Mutating a minibinder against a glycerol-3-phosphate dehydrogenase C-terminal domain

The surface covered by the binder is mostly helical and rich in basic side chains, with a few acidic and hydrophobic ones among them. It belongs to a glycerol-3-phosphate dehydrogenase C-terminal domain-containing protein from Alphaproteobacteria.

Target sequence: ADLIAGLMRDYPFLTEAWARRLVRTYGTEARAILGPAKTAADLGRDFGASLTEAEVRWLIDHEFARAADDILWRRTKLGLRLDAEQAAALQDFIQGPRGERRESAHAG

Starting binder, 65 residues: SPPFSFEQLMRGFDQMERYFQRQGYSDEELERDLYDQLDQEEYSPAEQRKDISAFLRQLRARRGQ

On the target, helices supply Arg20, Arg21, Arg24, Thr25, Asp69, Asp70, Trp73, Arg74, Leu80 and Arg81, while Thr76, Lys77 and Leu78 lie in a loop. Every structure and binding outcome here comes from computation rather than experiment.

Each mutant is made from, and compared with, the best design so far, called the template. Mutations always refer to the binder. The first template is the starting design, which cannot be placed on the target with confidence.

Mutant 1. Met16Gln, in helix 1, is set against the template, and its predicted binding is inferior. A flexible hydrophobic side chain becomes a polar amide, but neither design docks reliably, so no contact can account for the decline. The template stands.

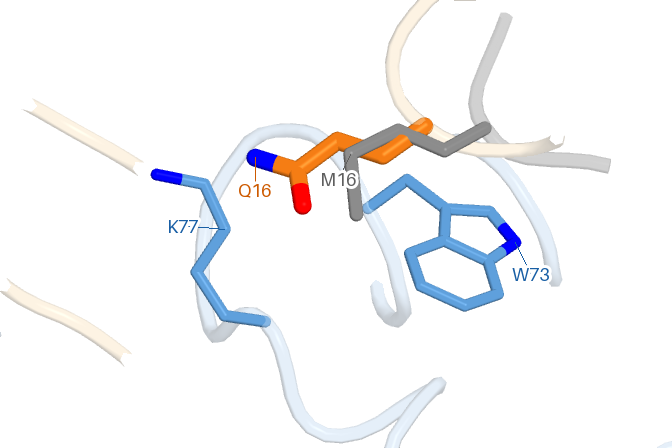
Met16Gln is shown with target Trp73 and Lys77, the old side chain in gray, the new one in orange and the target's residues in blue. Here and below, any dashes link polar atoms that lie close in one sampled model; the text follows the consensus of the predictions, so the two can differ.

Mutant 2. Relative to the template, Glu41Trp in helix 2 seems to leave predicted complex formation about the same. Exchanging an acid for a large aromatic ring still yields no dependable binding mode, and the mutation is set aside.

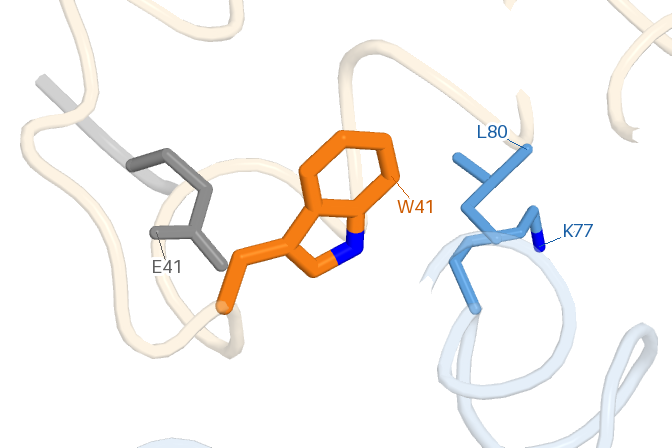
Glu41Trp is shown with target Lys77 and Leu80, the old binder laid onto the new pose.

Mutant 3. Per the model, Leu34Pro probably lowers affinity for the target. Proline lacks a backbone NH and may disrupt helix 2, although with both placements uncertain this is an inference from general chemistry. Leu34 stays.

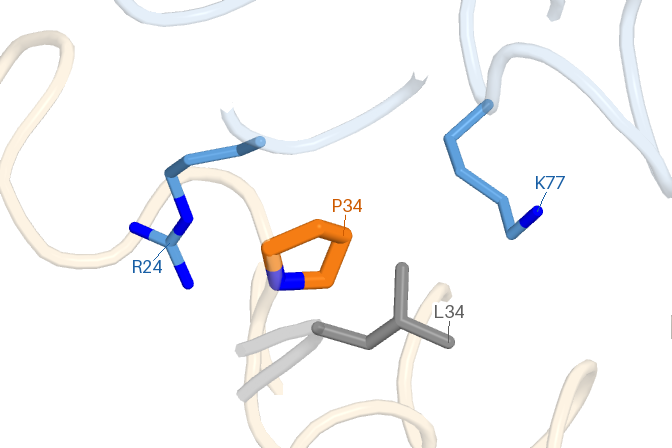
Leu34Pro is shown with target Arg24 and Lys77, the old binder superimposed on the new pose.

Mutant 4. Tyr25Phe, in the loop between helices 1 and 2, has predicted binding far superior to the template's. The binder now takes up a defined position, with Phe25 lying against target Arg74. An aromatic face suits the flat guanidinium group and aliphatic stem of arginine, but tyrosine offers such a face too, so this contact does not explain why removing the hydroxyl matters so much. This mutant becomes the template.

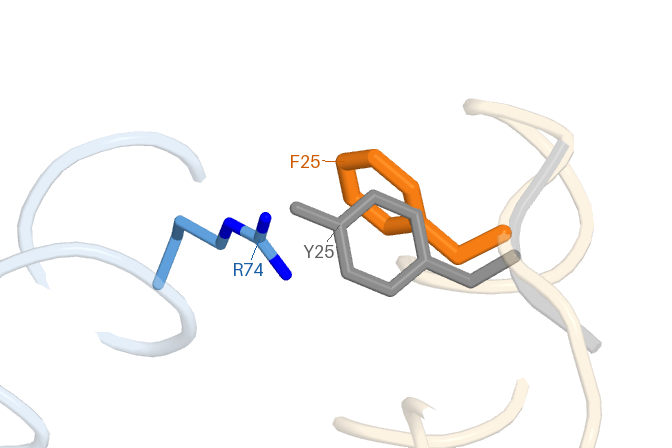
Tyr25Phe is shown with target Arg74.

Mutant 5. Gln15Arg, in helix 1, seems to disfavor the modelled complex strongly. Gln15 rests against target Trp73, whereas with arginine the binder can no longer be placed reliably. A longer, positively charged side chain may be unwelcome on so basic a surface. Gln15 is retained.

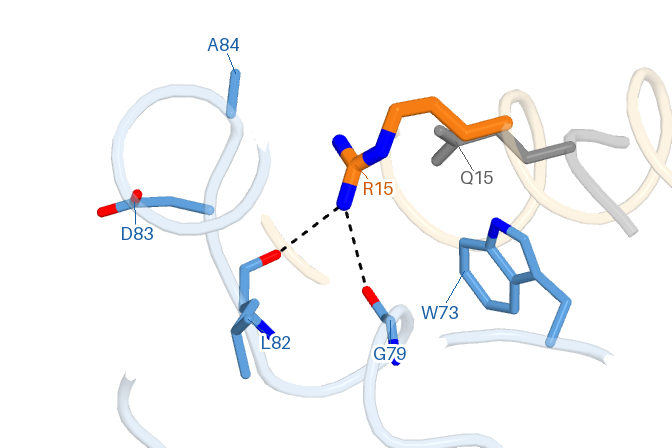
Gln15Arg is shown with target Trp73, Gly79, Leu82, Asp83 and Ala84.

Mutant 6. Per the model, Tyr19Phe in helix 1 probably lowers affinity sharply. Tyr19 packs against target Asp69, Asp70, Trp73 and Arg74 and hydrogen-bonds to Asp70. Phenylalanine keeps the other neighbors but loses Asp70 entirely, and the binder shifts. The hydroxyl therefore appears to hold the helix in register, and the template keeps its tyrosine.

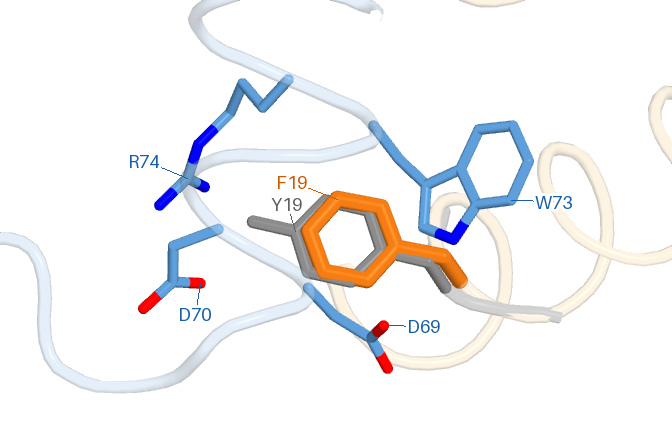
Tyr19Phe is shown with target Asp69, Asp70, Trp73 and Arg74.

Mutant 7. When Glu42Ala, in the loop after helix 2, is set against the template, its predicted binding is far inferior. Glu42 only grazes target Arg20, yet the alanine mutant has no trustworthy placement. So faint a contact does not explain so large a loss. The mutation is dropped.

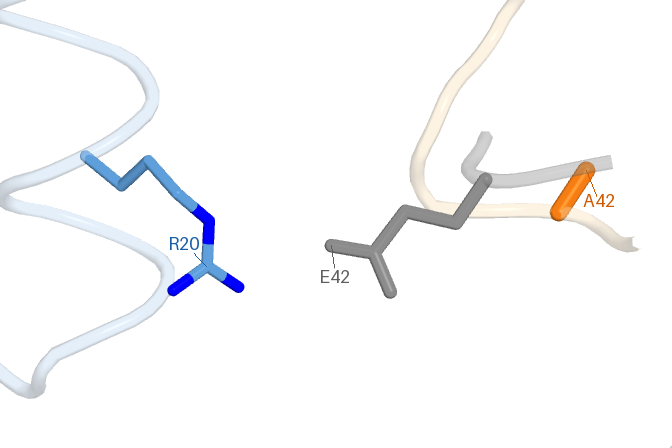
Glu42Ala is shown with target Arg20, the mutant laid onto the template's pose.

Mutant 8. Relative to the template, Gln37Met in helix 2 seems to favor the predicted complex. Gln37 hydrogen-bonds to the backbone of target Lys77 and packs against Lys77 and Leu80. Methionine gives up the hydrogen bond but keeps the packing and also reaches Trp73. An indole ring, a leucine and a lysine stem form a largely nonpolar patch, which plausibly prefers a thioether to an amide. Met37 joins Phe25 in the template.

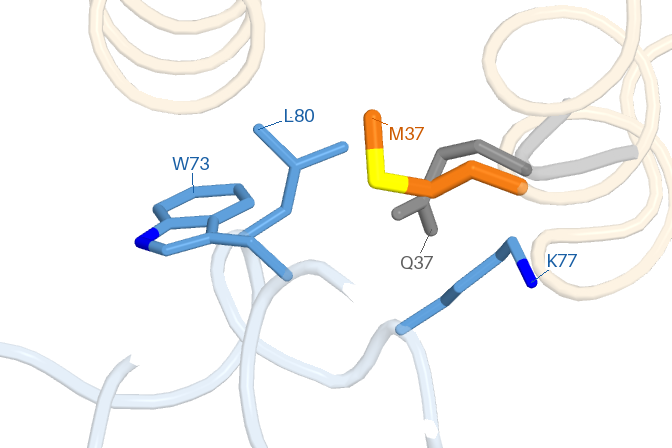
Gln37Met is shown with target Trp73, Lys77 and Leu80.

Mutant 9. Per the model, Phe20His in helix 1 probably boosts affinity. Phe20 brushes target Trp73 and Arg74, and His20 brushes only Arg74. Elsewhere, binder Met16 gains packing against target Lys77. The benefit may thus be indirect, with the smaller, more polar ring letting its neighbors settle against the target. His20 is carried forward.

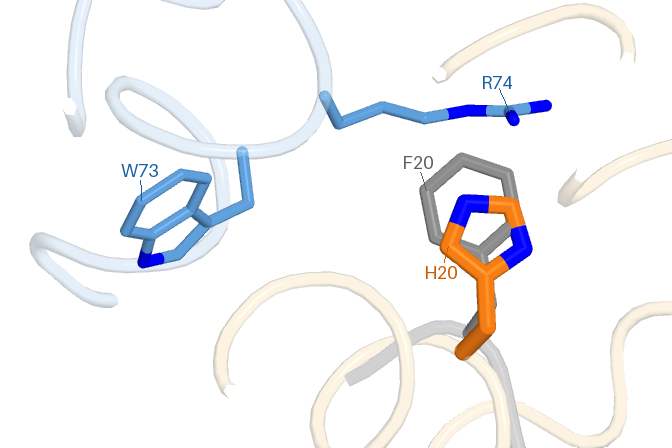
Phe20His is shown with target Trp73 and Arg74.

Mutant 10. Gln40Tyr, in helix 2, shows computed binding far inferior to the template's. Gln40 hydrogen-bonds to target Arg24 and to the backbone of Thr76 and Lys77, whereas tyrosine merely leans on Arg24. An amide can both donate and accept hydrogen bonds in a small space, and a bulky ring apparently cannot bridge these parts of the site. Gln40 stays.

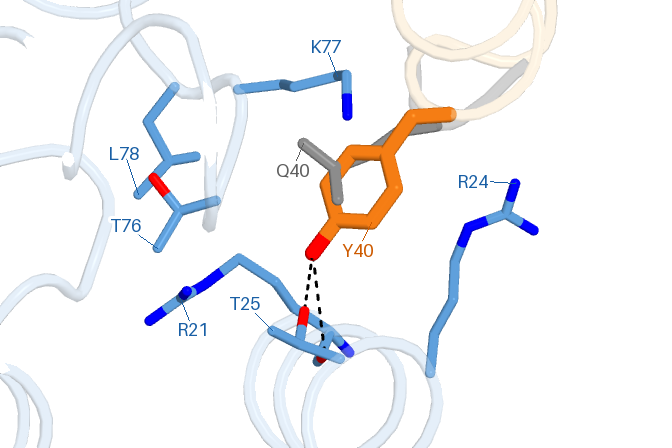
Gln40Tyr is shown with target Arg21, Arg24, Thr25, Thr76, Lys77 and Leu78.

Mutant 11. Leu9Tyr, in helix 1, seems to weigh heavily against complex formation in the model. Both side chains contact target Leu80, but in the mutant binder Glu41 no longer packs against target Arg81. The larger ring may prop this edge of the interface open, where leucine fits snugly against leucine. The template is unchanged.

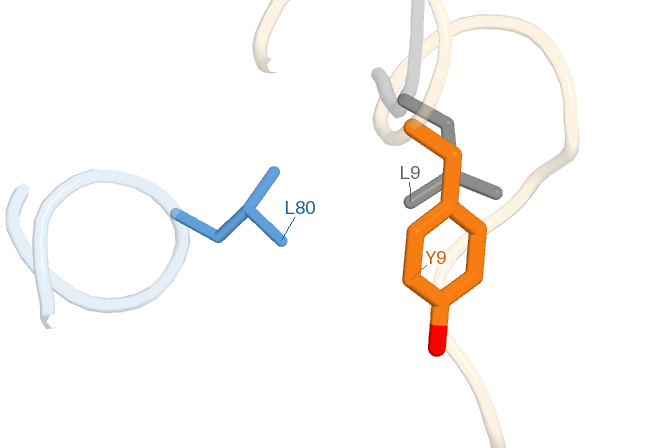
Leu9Tyr is shown with target Leu80.

Mutant 12. Per the model, Asp33Asn in helix 2 probably does little to affinity. Asp33 forms salt bridges with target Arg74 and Lys77 and packs against Lys77. Asparagine, neutral but nearly identical in shape, keeps only the packing, which suggests that the charge is dispensable here. With no clear gain, Asp33 remains.

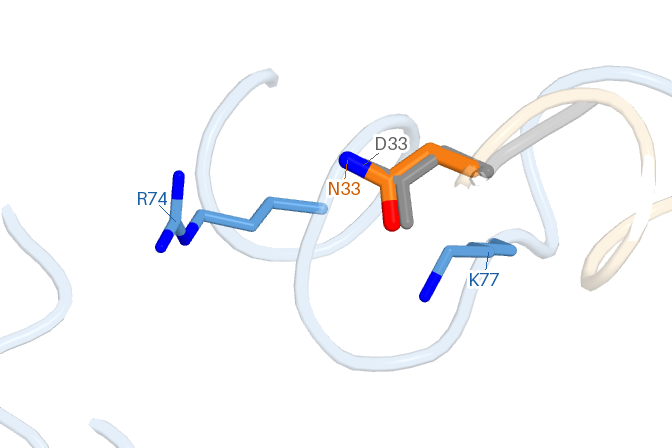
Asp33Asn is shown with target Arg74 and Lys77.

Mutant 13. Glu42Leu is set against the template, and its predicted binding is essentially indistinguishable. The glancing contact with target Arg20 disappears, and leucine finds no lasting partner. This loop position evidently needs neither that contact nor a negative charge, leaving the earlier alanine result unexplained. Glu42 is kept.

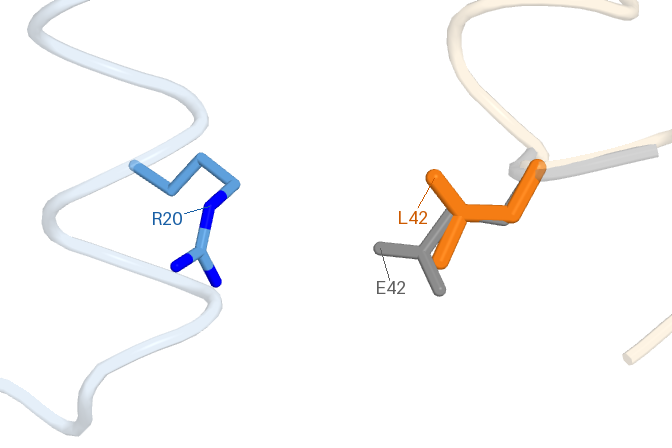
Glu42Leu is shown with target Arg20.

Mutant 14. Relative to the template, Asp39Trp in helix 2 seems to disfavor the predicted complex. The salt bridge from Asp39 to target Arg24 gives way to packing and a backbone hydrogen bond, and binder Glu42 also comes to rest on Arg24. However, binder Asp36 loses its salt bridge and backbone hydrogen bond to Arg24, and binder Gln40 loses its bond to the backbone of target Thr76. The indole appears to disturb a polar network worth more than the added packing, and it is not adopted.

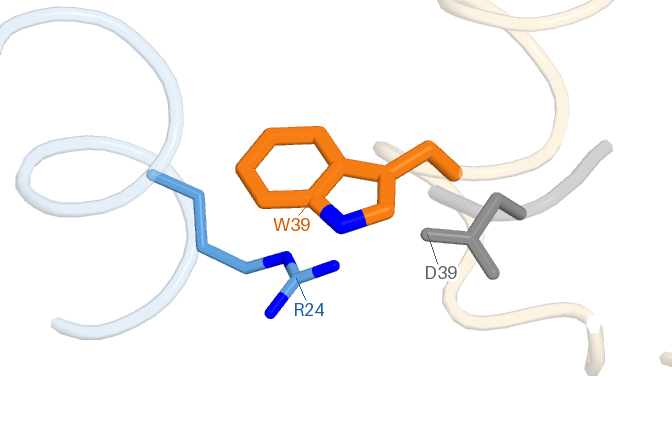
Asp39Trp is shown with target Arg24.

Mutant 15. Per the model, Asp33Gln probably lowers affinity. Glutamine packs against target Lys77 and hydrogen-bonds to it, but the salt bridges to Arg74 and Lys77 are gone. Since asparagine sheds the same charge without penalty, the extra methylene group is the likelier cause. Asp33 again remains.

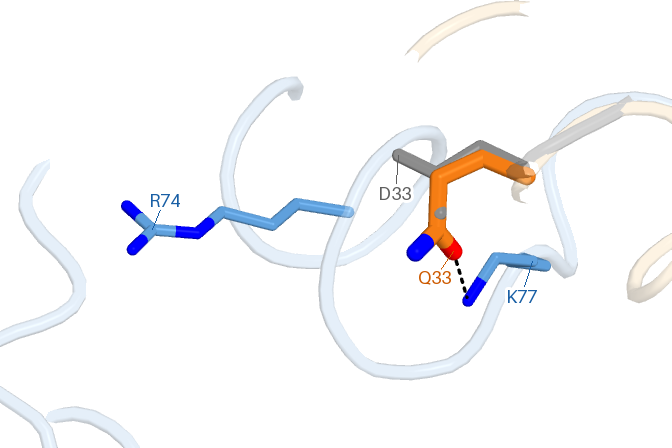
Asp33Gln is shown with target Arg74 and Lys77.

Mutant 16. The reversion Phe25Tyr gives predicted binding about equal to the template's, and either ring lies against target Arg74. The large advantage of phenylalanine in mutant 4 therefore seems to depend on context, perhaps mattering less once Met37 and His20 help seat the binder. Phe25 is retained.

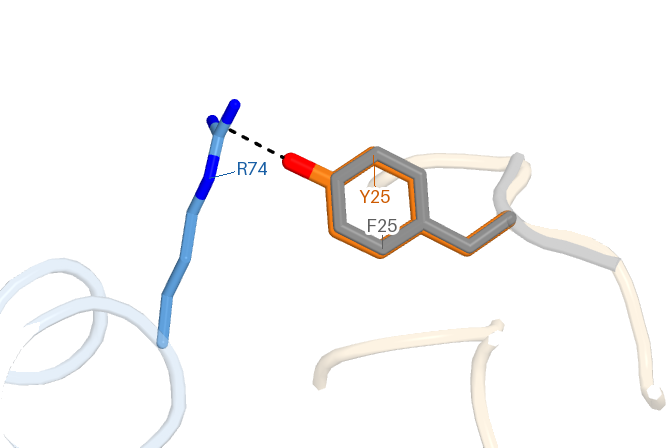
Phe25Tyr is shown with target Arg74.

The best design overall is mutant 9, which carries Phe20His, Tyr25Phe and Gln37Met. It is predicted to bind far better than the starting design, and its interface is modelled with confidence.

Final sequence: SPPFSFEQLMRGFDQMERYHQRQGFSDEELERDLYDMLDQEEYSPAEQRKDISAFLRQLRARRGQ

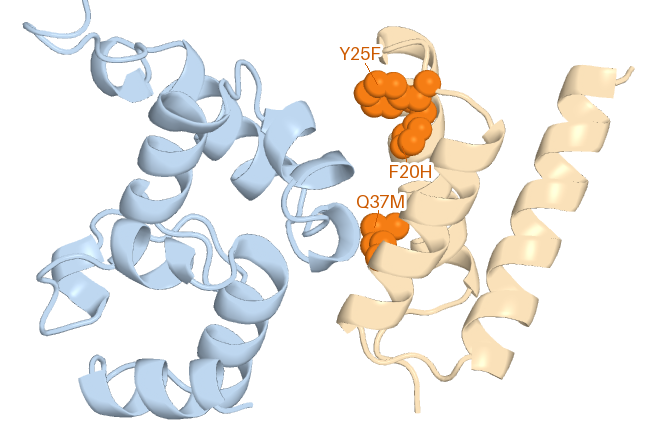
The final complex is shown with the target in pale blue, the binder in pale orange and the side chains that differ from the start as orange spheres.

Against this target, the predictions favor nonpolar packing flanked by well-fitted polar groups. Around target Trp73, Lys77 and Leu80, they favor methionine at binder position 37, leucine at 9 and glutamine at 15, with Met16 also contributing contacts. Binder position 19 calls for tyrosine, whose hydroxyl reaches target Asp70. Beside target Arg74, histidine is preferred to phenylalanine at binder position 20, and either phenylalanine or tyrosine serves at 25 in the final context.

Helix 2 meets the target's basic residues with short acids and an amide. Binder Asp36, Asp39 and Gln40 converge on target Arg24, with Gln40 also holding the loop backbone, and position 33 suits a short side chain, aspartate or asparagine. Salt bridges from binder Arg22, Glu29 and Glu41 to target Asp69, Arg74 and Arg81, respectively, and packing of binder Phe4 on target Leu80 and Arg81 complete the modelled interface, though none is tested in this pose. The predictions weigh against large aromatic rings at binder positions 9, 39 and 40, arginine at 15, loss of the hydroxyl at 19, glutamine at 33 and alanine at 42, and, on less certain structural grounds, glutamine at 16 and proline at 34.